Engineer: The target is a pyridoxamine 5'-phosphate oxidase family protein from Thermicanus.

Target sequence: MAESARPDLSPDMISLLEKERLVLLGTIDDETKGPSVNSISWVHAVSAKKIRFALDGRSRLLQNIASEPQVTLTFFANERIYTLSGKASLLAKEADGVPIRLAIFEVEIDTVRDVLFYGAKITQEPTYEKTYNPEAAHKLDSQVFSALKKA

Starting binder: MTAEEAFKILSKLYKKDPKKFDKVVEEAKKRNDDLANLLKLLAKELKSGKKSKEEALKDFELHHEIIKDIEGVDPEEELEKILKKFGLEEN

Here is the predicted structure of the unmutated complex.
């Protein structure tokens, strides 16, 4: 049986999502009804079937998800690209314990797919850096992950 | 007003008149949700007392930086306006 589709996150994927990573959030645009892709990083796997993420509480993405809760989360790991699909639900309109207004969503996972085209491996995962005060960035990330875990 | 100056005023207010502190939080929320969250985090820390005064001040300063850098709102300017409205300034 091919490993390209699973009903849930593997233990390895859960472990990889313990730390902040670049994740692409796929939604259906509430206005155009077409696919929308946005990058996020505050993503935490609660279990093999449940993954949470935070969004700016003023983002139009909240309207997309409210209109169509089916979402995707795509991330690079293990020289591959994985996309999980599932329905998102709003857990908190305003996250507690963070200095900015964030909404928290939880996805009930339907499938997780290896979506890298055949005959290839990822040789270098994308990296990023924060462009503001590093200590402030670290503090915020810590507070958001705490909120995701307690939600 | 600097983050340290605001910290001293707000910490004293929280201890002496927590109901007035809540009114300051309500005013902050009318202006910007992030300012209200800044004050709520301070109140939570002061209530728990788990951190030293120096650690609590450091967190408050970092929260100022987070809001300024991410939201483009300067808490030093906004808190000065709010505290002045409530007559809470050091002379």
């Amino acid at each position: 049986m091919a490993e390209s589709a699973r009903p849930d996150l593997s233990p390895d994927m859960i472990s990889l999502l313990e730390k902040e990573r670049l994740v692409l959030l796929g939604t259906i645009d509430d206005e155009t009804k077409g696919p929308s892709v946005n990058s996020i990083s505050w993503v935490h796997a609660v279990s093999a079937k449940k993954i949470r993420f935070a969004l700016d509480g003023r983002s139009r993405l909240l309207q997309n998800i409210a209109s169509e809760p089916q979402v995707t989360l795509t991330f690079f790991a293990n020289e591959r690209i994985y996309t999980l699909s599932g329905k998102a639900s709003l857990l908190a309109k305003e996250a507690d314990g963070v200095p900015i207004r964030l909404a928290i969503f939880e996805v009930e996972i339907d499938t997780v797919r290896d979506v890298l085209f055949y005959g290839a491996k990822i040789t270098q995962e994308p990296t990023y850096e924060k462009t503001y005060n590093p200590e402030a960035a670290h503090k915020l990330d810590s507070q958001v992950f705490s909120a995701l875990k307690k939600a | 007003m600097t983050a340290e100056e605001a910290f001293k005023i707000l910490s004293k207010l929280y201890k002496k008149d927590p109901k007035k502190f809540d009114k300051v939080v309500e005013e902050a929320k009318k202006r910007n949700d992030d300012l209200a969250n800044l004050l709520k985090l301070l109140a939570k820390e002061l209530k728990s007392g788990k951190k030293s005064k120096e650690e609590a001040l450091k967190d408050f300063e970092l929260h100022h930086e987070i809001i300024k850098d991410i939201e483009g709102v300067d808490p030093e300017e906004e808190l000065e306006k709010i505290l002045k409205k409530f007559g809470l300034e050091e002379n």

Analyst: Structures and effects alike are computed here, with nothing measured in a lab.

Engineer: What does changing the binder's E to R at position 71 do?

Analyst: It is predicted to boost binding. In helix 4, E71 forms a salt bridge with the target's R58 but sits near the like-charged D56. R71 reverses that arrangement, pairing with D56 while lying near R58, and adds a hydrogen bond to the target's R101 backbone. The binder's N32 also gains a hydrogen bond to R58. Pairing with D56 seems the better trade, and this variant becomes the parent sequence.

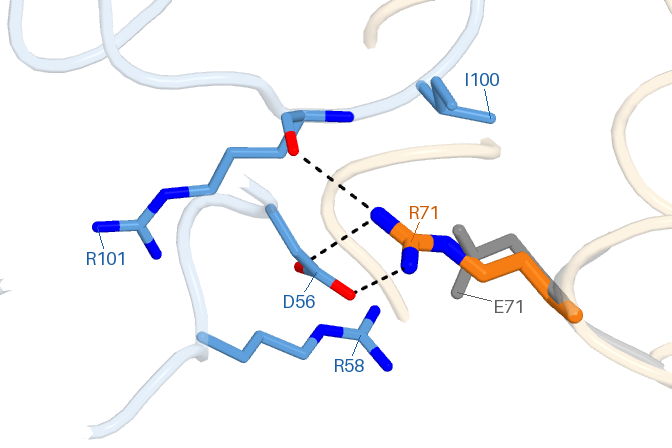
E to R at position 71, with the old side chain gray, the new one orange and target residues D56, R58, I100 and R101 blue. The close-ups each come from a single predicted structure, whose polar contacts are dashed; the discussion ignores those that don't recur across predictions.

Engineer: And I to H at position 70, next door?

Analyst: That is predicted to be neutral. Histidine keeps isoleucine's packing against the target's I100 and Y132 and also reaches L140, while the binder's K29 loses its salt bridge to the target's E94. The gains and losses may cancel. I70 stays.

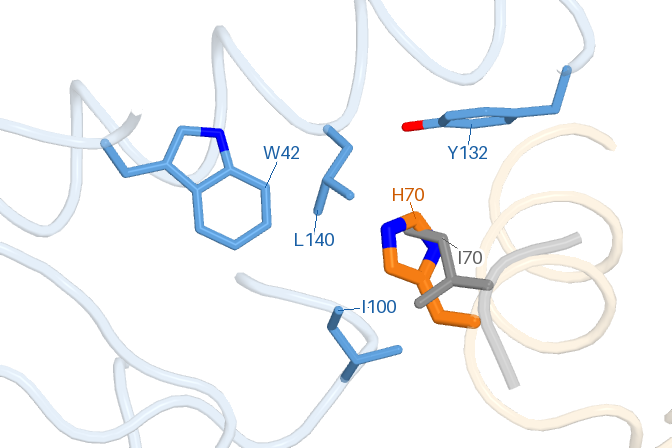
I to H at position 70, with target residues W42, I100, Y132 and L140.

Engineer: How about H to N at position 63?

Analyst: A predicted loss, so H63 stays. Both helix 4 side chains rest against the target's P99 and hydrogen bond to Q143, so the contacts don't explain the result. Perhaps the histidine ring fills the space better than the smaller amide.

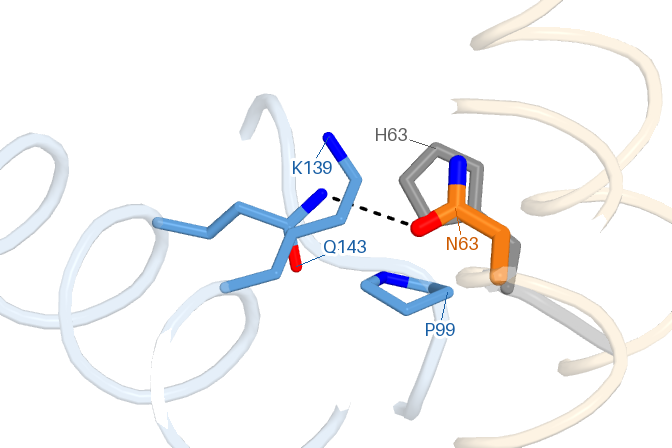
H to N at position 63, with target residues P99, K139 and Q143.

Engineer: What happens with D to W at position 59?

Analyst: It is predicted to be strongly deleterious. D59, in helix 4, forms a salt bridge with the target's K139. With tryptophan the binder cannot be placed reliably, so there are no new contacts to read. The lost charge, the added bulk or both could be responsible. D59 is kept.

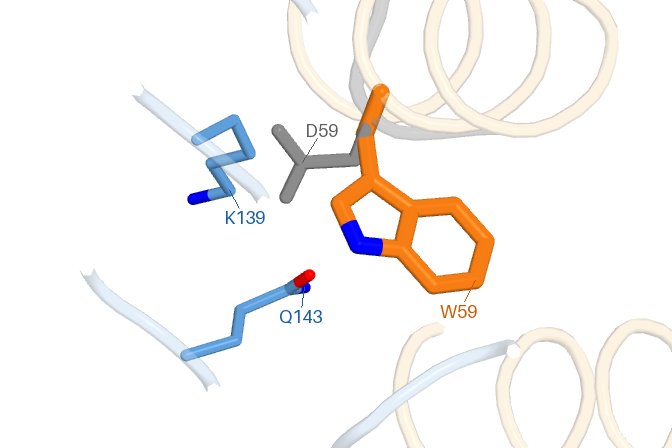
D to W at position 59, with target residues K139 and Q143.

Engineer: Back at position 71, what about R to Y?

Analyst: This is computed to be unfavorable. Tyrosine hydrogen bonds to the target's D56 and R58 and packs against both, as well as I100. It gives up arginine's salt bridge to D56 and the bond to the R101 backbone, though. Extra packing apparently cannot replace a positive charge here, and R71 remains.

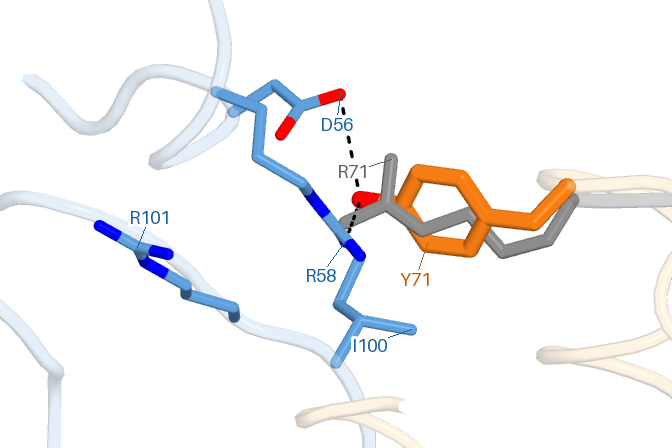
R to Y at position 71, with target residues D56, R58, I100 and R101.

Engineer: And D to M at position 34?

Analyst: The change is predicted to diminish binding. From helix 3, D34 pairs with the target's R58, hydrogen bonds to the R101 backbone and touches I100. Methionine keeps only the I100 contact. Salt bridges from the binder's K29 to the target's E94 and from K44 to D96 also disappear, suggesting that the aspartate helps seat this side of the binder. D34 stays.

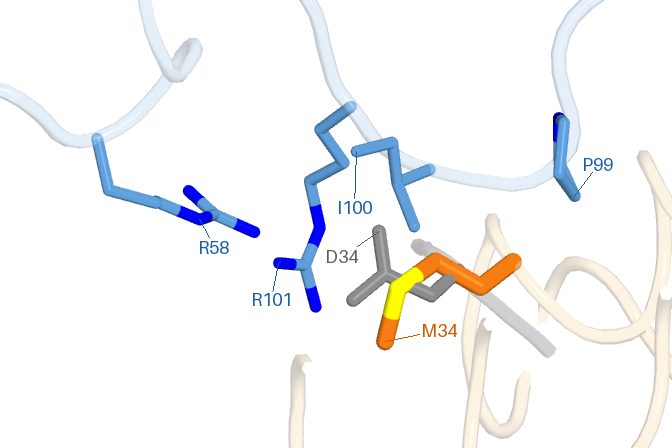
D to M at position 34, with target residues R58, P99, I100 and R101.

Engineer: What does K to F at position 58 of the binder give?

Analyst: A predicted loss. This helix 4 lysine forms a salt bridge with the target's E135, which phenylalanine only grazes. An uncharged ring has little to offer a carboxylate, which probably accounts for the drop. The parent sequence keeps K58.

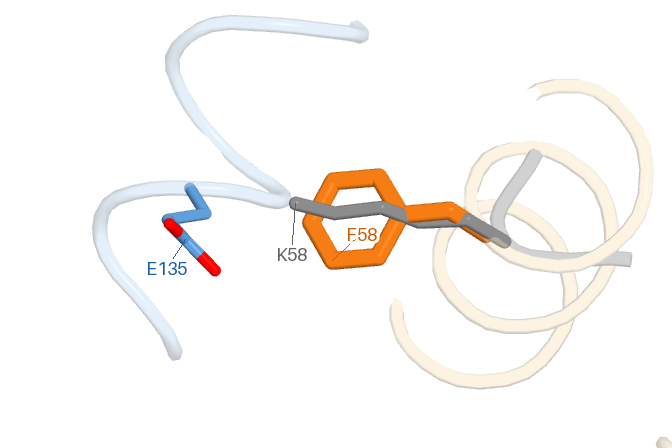
K to F at binder position 58, with target residue E135.

Engineer: What about H to L at position 63?

Analyst: Binding is predicted to fall sharply, and no trustworthy model of the complex emerges. Leucine's side chain cannot make histidine's hydrogen bond to the target's Q143. Since asparagine keeps that bond and loses less, both polarity and shape probably matter. H63 is retained.

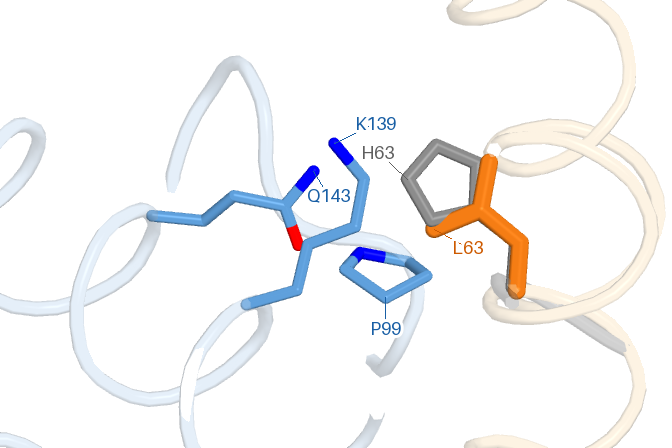
H to L at position 63, with target residues P99, K139 and Q143.

Engineer: How does D to A at position 69 fare?

Analyst: It is predicted to be beneficial. Both residues lie against the target's Y132, so the contacts give no clear reason. Alanine may spare the cost of partly burying a charge beside an aromatic ring, and it generally suits a helix better than aspartate. A69 joins R71 in the parent sequence.

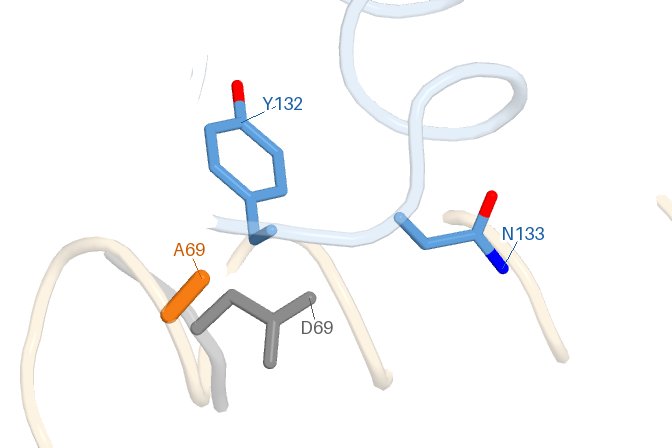
D to A at position 69, with target residues Y132 and N133.

Engineer: And K to R at position 20?

Analyst: The predicted effect is neutral. Neither side chain makes lasting contact with the target from this spot in helix 2, and the charge is unchanged. K20 stays.

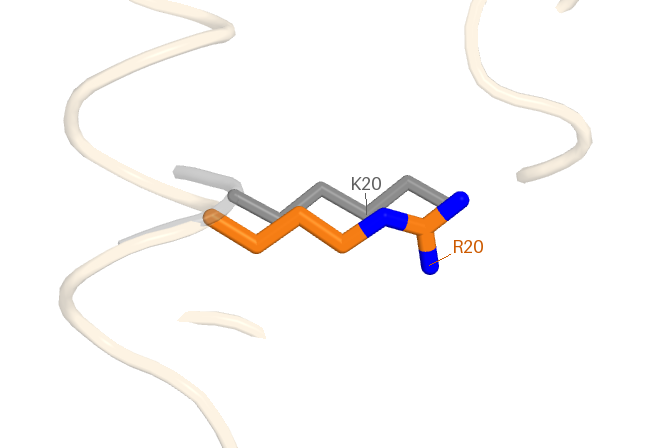
K to R at position 20, with no target residue close enough to be drawn.

Engineer: What about R to K at position 71?

Analyst: Predicted binding is about the same. Lysine keeps the salt bridge to the target's D56 and packs against I100, without the bond to the R101 backbone. Nearby, the target's R58 switches partners from the binder's D34 to D33. Taken with glutamate and tyrosine, this points to positive charge as the main need at 71. R71 remains.

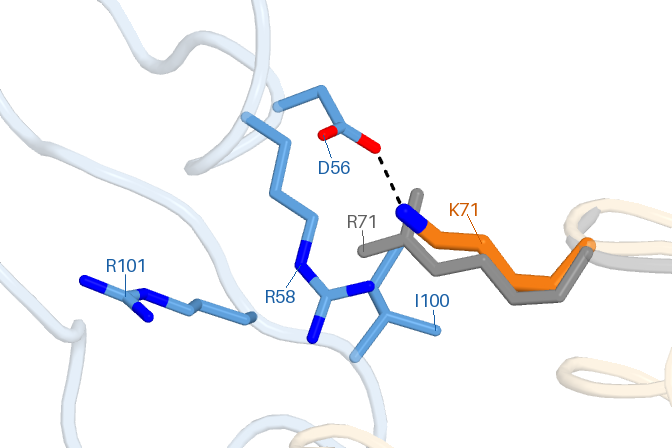
R to K at position 71, with target residues D56, R58, I100 and R101.

Engineer: And K to R at the binder's position 58?

Analyst: That is computed to be neutral. Arginine forms the same salt bridge with the target's E135. Given the loss with phenylalanine, the charge seems to count more than which residue carries it. The lysine stays.

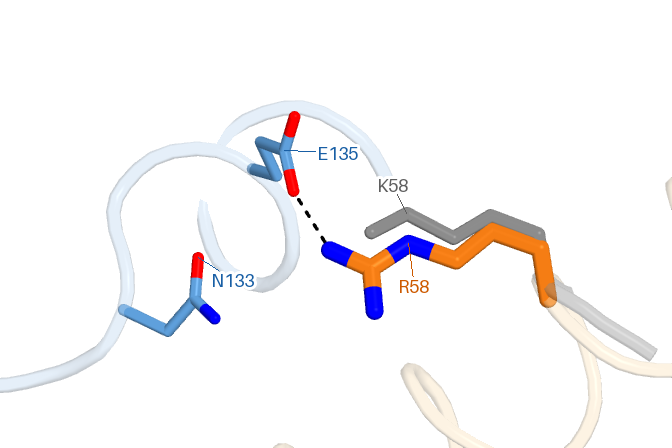
K to R at binder position 58, with target residues N133 and E135.

Engineer: What does F to Y at position 21 do?

Analyst: No real difference is predicted. Neither ring in helix 2 engages the target consistently, so the added hydroxyl has no evident partner there. F21 is kept.

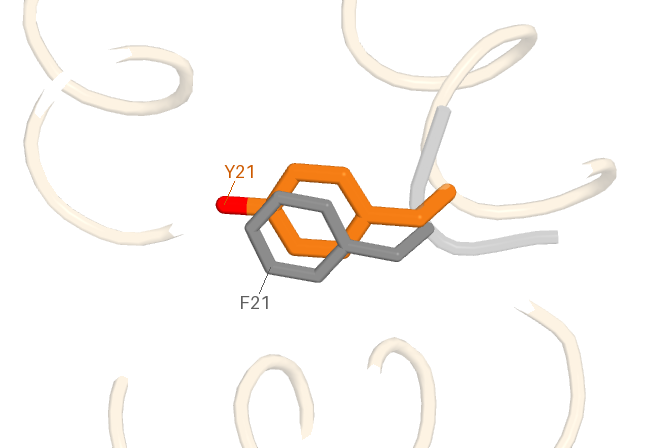
F to Y at position 21, with no target residue close enough to be drawn.

Engineer: How about K to L at position 51?

Analyst: The variant is predicted to be neutral. K51 sits in a binder loop near the target's like-charged K139, and leucine has no stable contact. Any repulsion is probably weak, as it often is between flexible, water-exposed lysines. K51 stays.

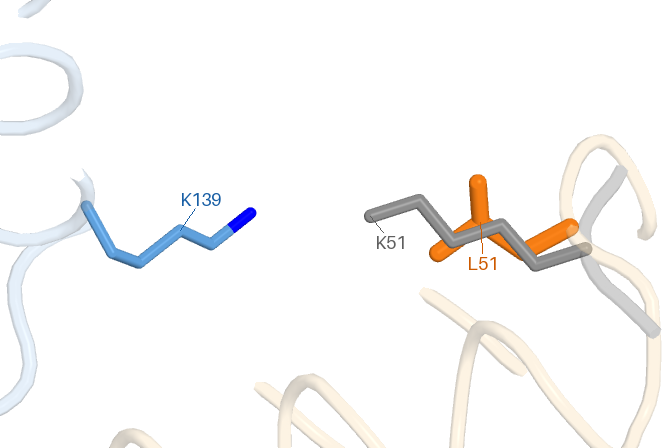
K to L at position 51, with target residue K139.

Engineer: And D to F at position 33?

Analyst: Computed binding is essentially unchanged. In helix 3, D33 forms a salt bridge with the target's R101 but lies near the acidic E94. Phenylalanine packs against both instead. The binder's N37 gains hydrogen bonds to the backbone of the target's V98 and I100, while D34 loses its bridge to the target's R58. It looks like an even exchange, and suggests that this bridge alone does not explain the value of D34. D33 remains.

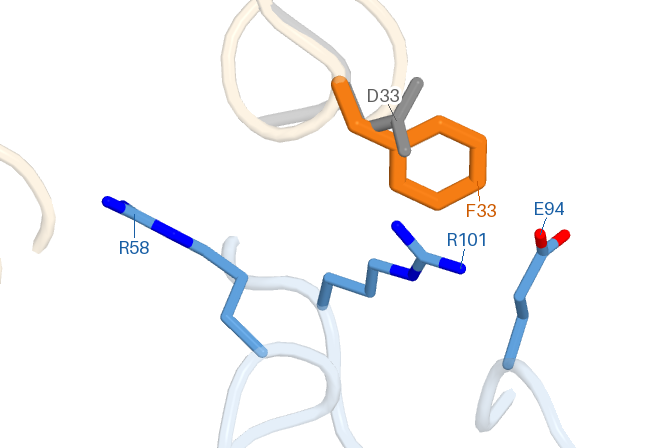
D to F at position 33, with target residues R58, E94 and R101.

Engineer: What happens with L to D at position 41?

Analyst: A large loss is predicted. From helix 3, L41 lies against the target's G97, V98 and P99 loop, whereas aspartate only brushes P99. The binder's N37 also loses its packing on P99, and D34 its bridge to the target's R58. A short, charged side chain probably leaves this nonpolar patch uncovered and unsettles its neighbors. L41 is kept.

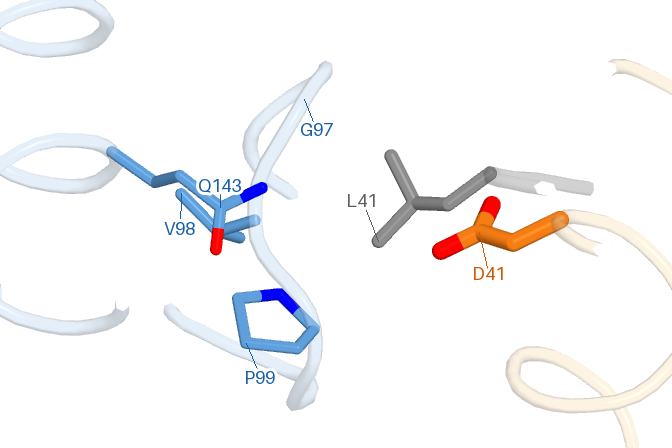
L to D at position 41, with target residues G97, V98, P99 and Q143.

Engineer: What about K to N at position 51?

Analyst: It is predicted to be neutral. Like leucine, asparagine removes the charge near the target's K139 and makes no persistent contact. This loop position appears to contribute little, and K51 stays.

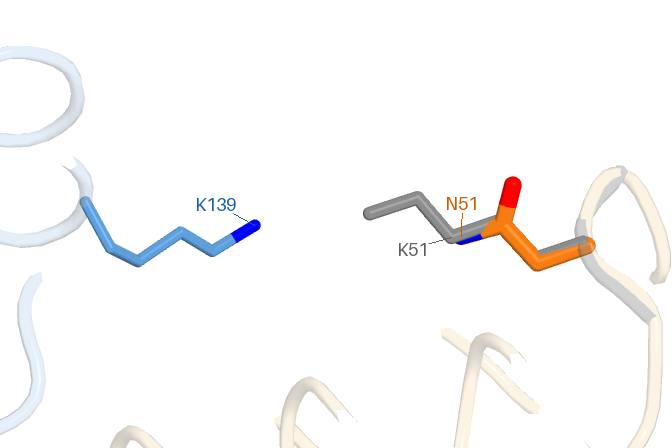
K to N at position 51, with target residue K139.

Engineer: And L to I at position 41?

Analyst: A predicted gain. Isoleucine covers the same target residues, G97, V98 and P99, and the binder's R71 loses its bond to the R101 backbone, so the contacts don't account for the improvement. Branching closer to the backbone may fit the loop more snugly. I41 is carried forward.

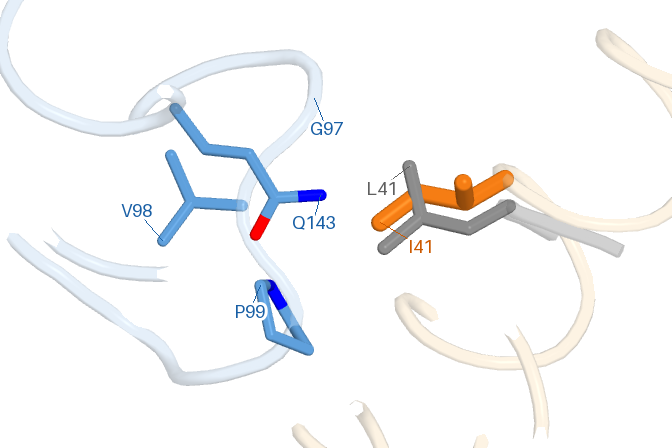
L to I at position 41, with target residues G97, V98, P99 and Q143.

Engineer: Which design is best overall?

Analyst: The one combining I41, A69 and R71. It is predicted to bind far better than the starting binder, and its interface is modelled with confidence.

Final binder: MTAEEAFKILSKLYKKDPKKFDKVVEEAKKRNDDLANLLKILAKELKSGKKSKEEALKDFELHHEIIKAIRGVDPEEELEKILKKFGLEEN

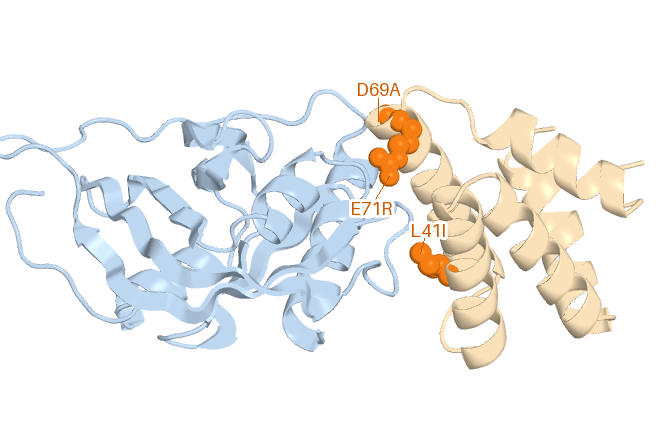
The whole final complex, with the target pale blue, the binder pale orange and the side chains that differ from the start as orange spheres.

Engineer: So what does this target want from a binder?

Analyst: The predictions favor nonpolar cover from helices 3 and 4 over the target's G97 to I100 loop and the helix carrying A136 and L140. At binder position 41 they favor a branched hydrophobic residue, isoleucine over leucine. L62, I66 and I70 supply further packing in the model, though 62 and 66 are never varied. Histidine is preferred at 63, between the target's P99 and Q143, and alanine over aspartate at 69, against Y132.

Around that core they favor matched charges: arginine or lysine at binder positions 71 and 58, facing the target's D56 and E135, and aspartate at 34 and 59, facing the target's R58 and K139. Binder positions 20, 21, 33, 51 and 70 tolerate the changes tried.

The predictions argue against swapping those matched charges for bulky uncharged side chains, and most strongly against aspartate at 41, tryptophan at 59 and leucine at 63.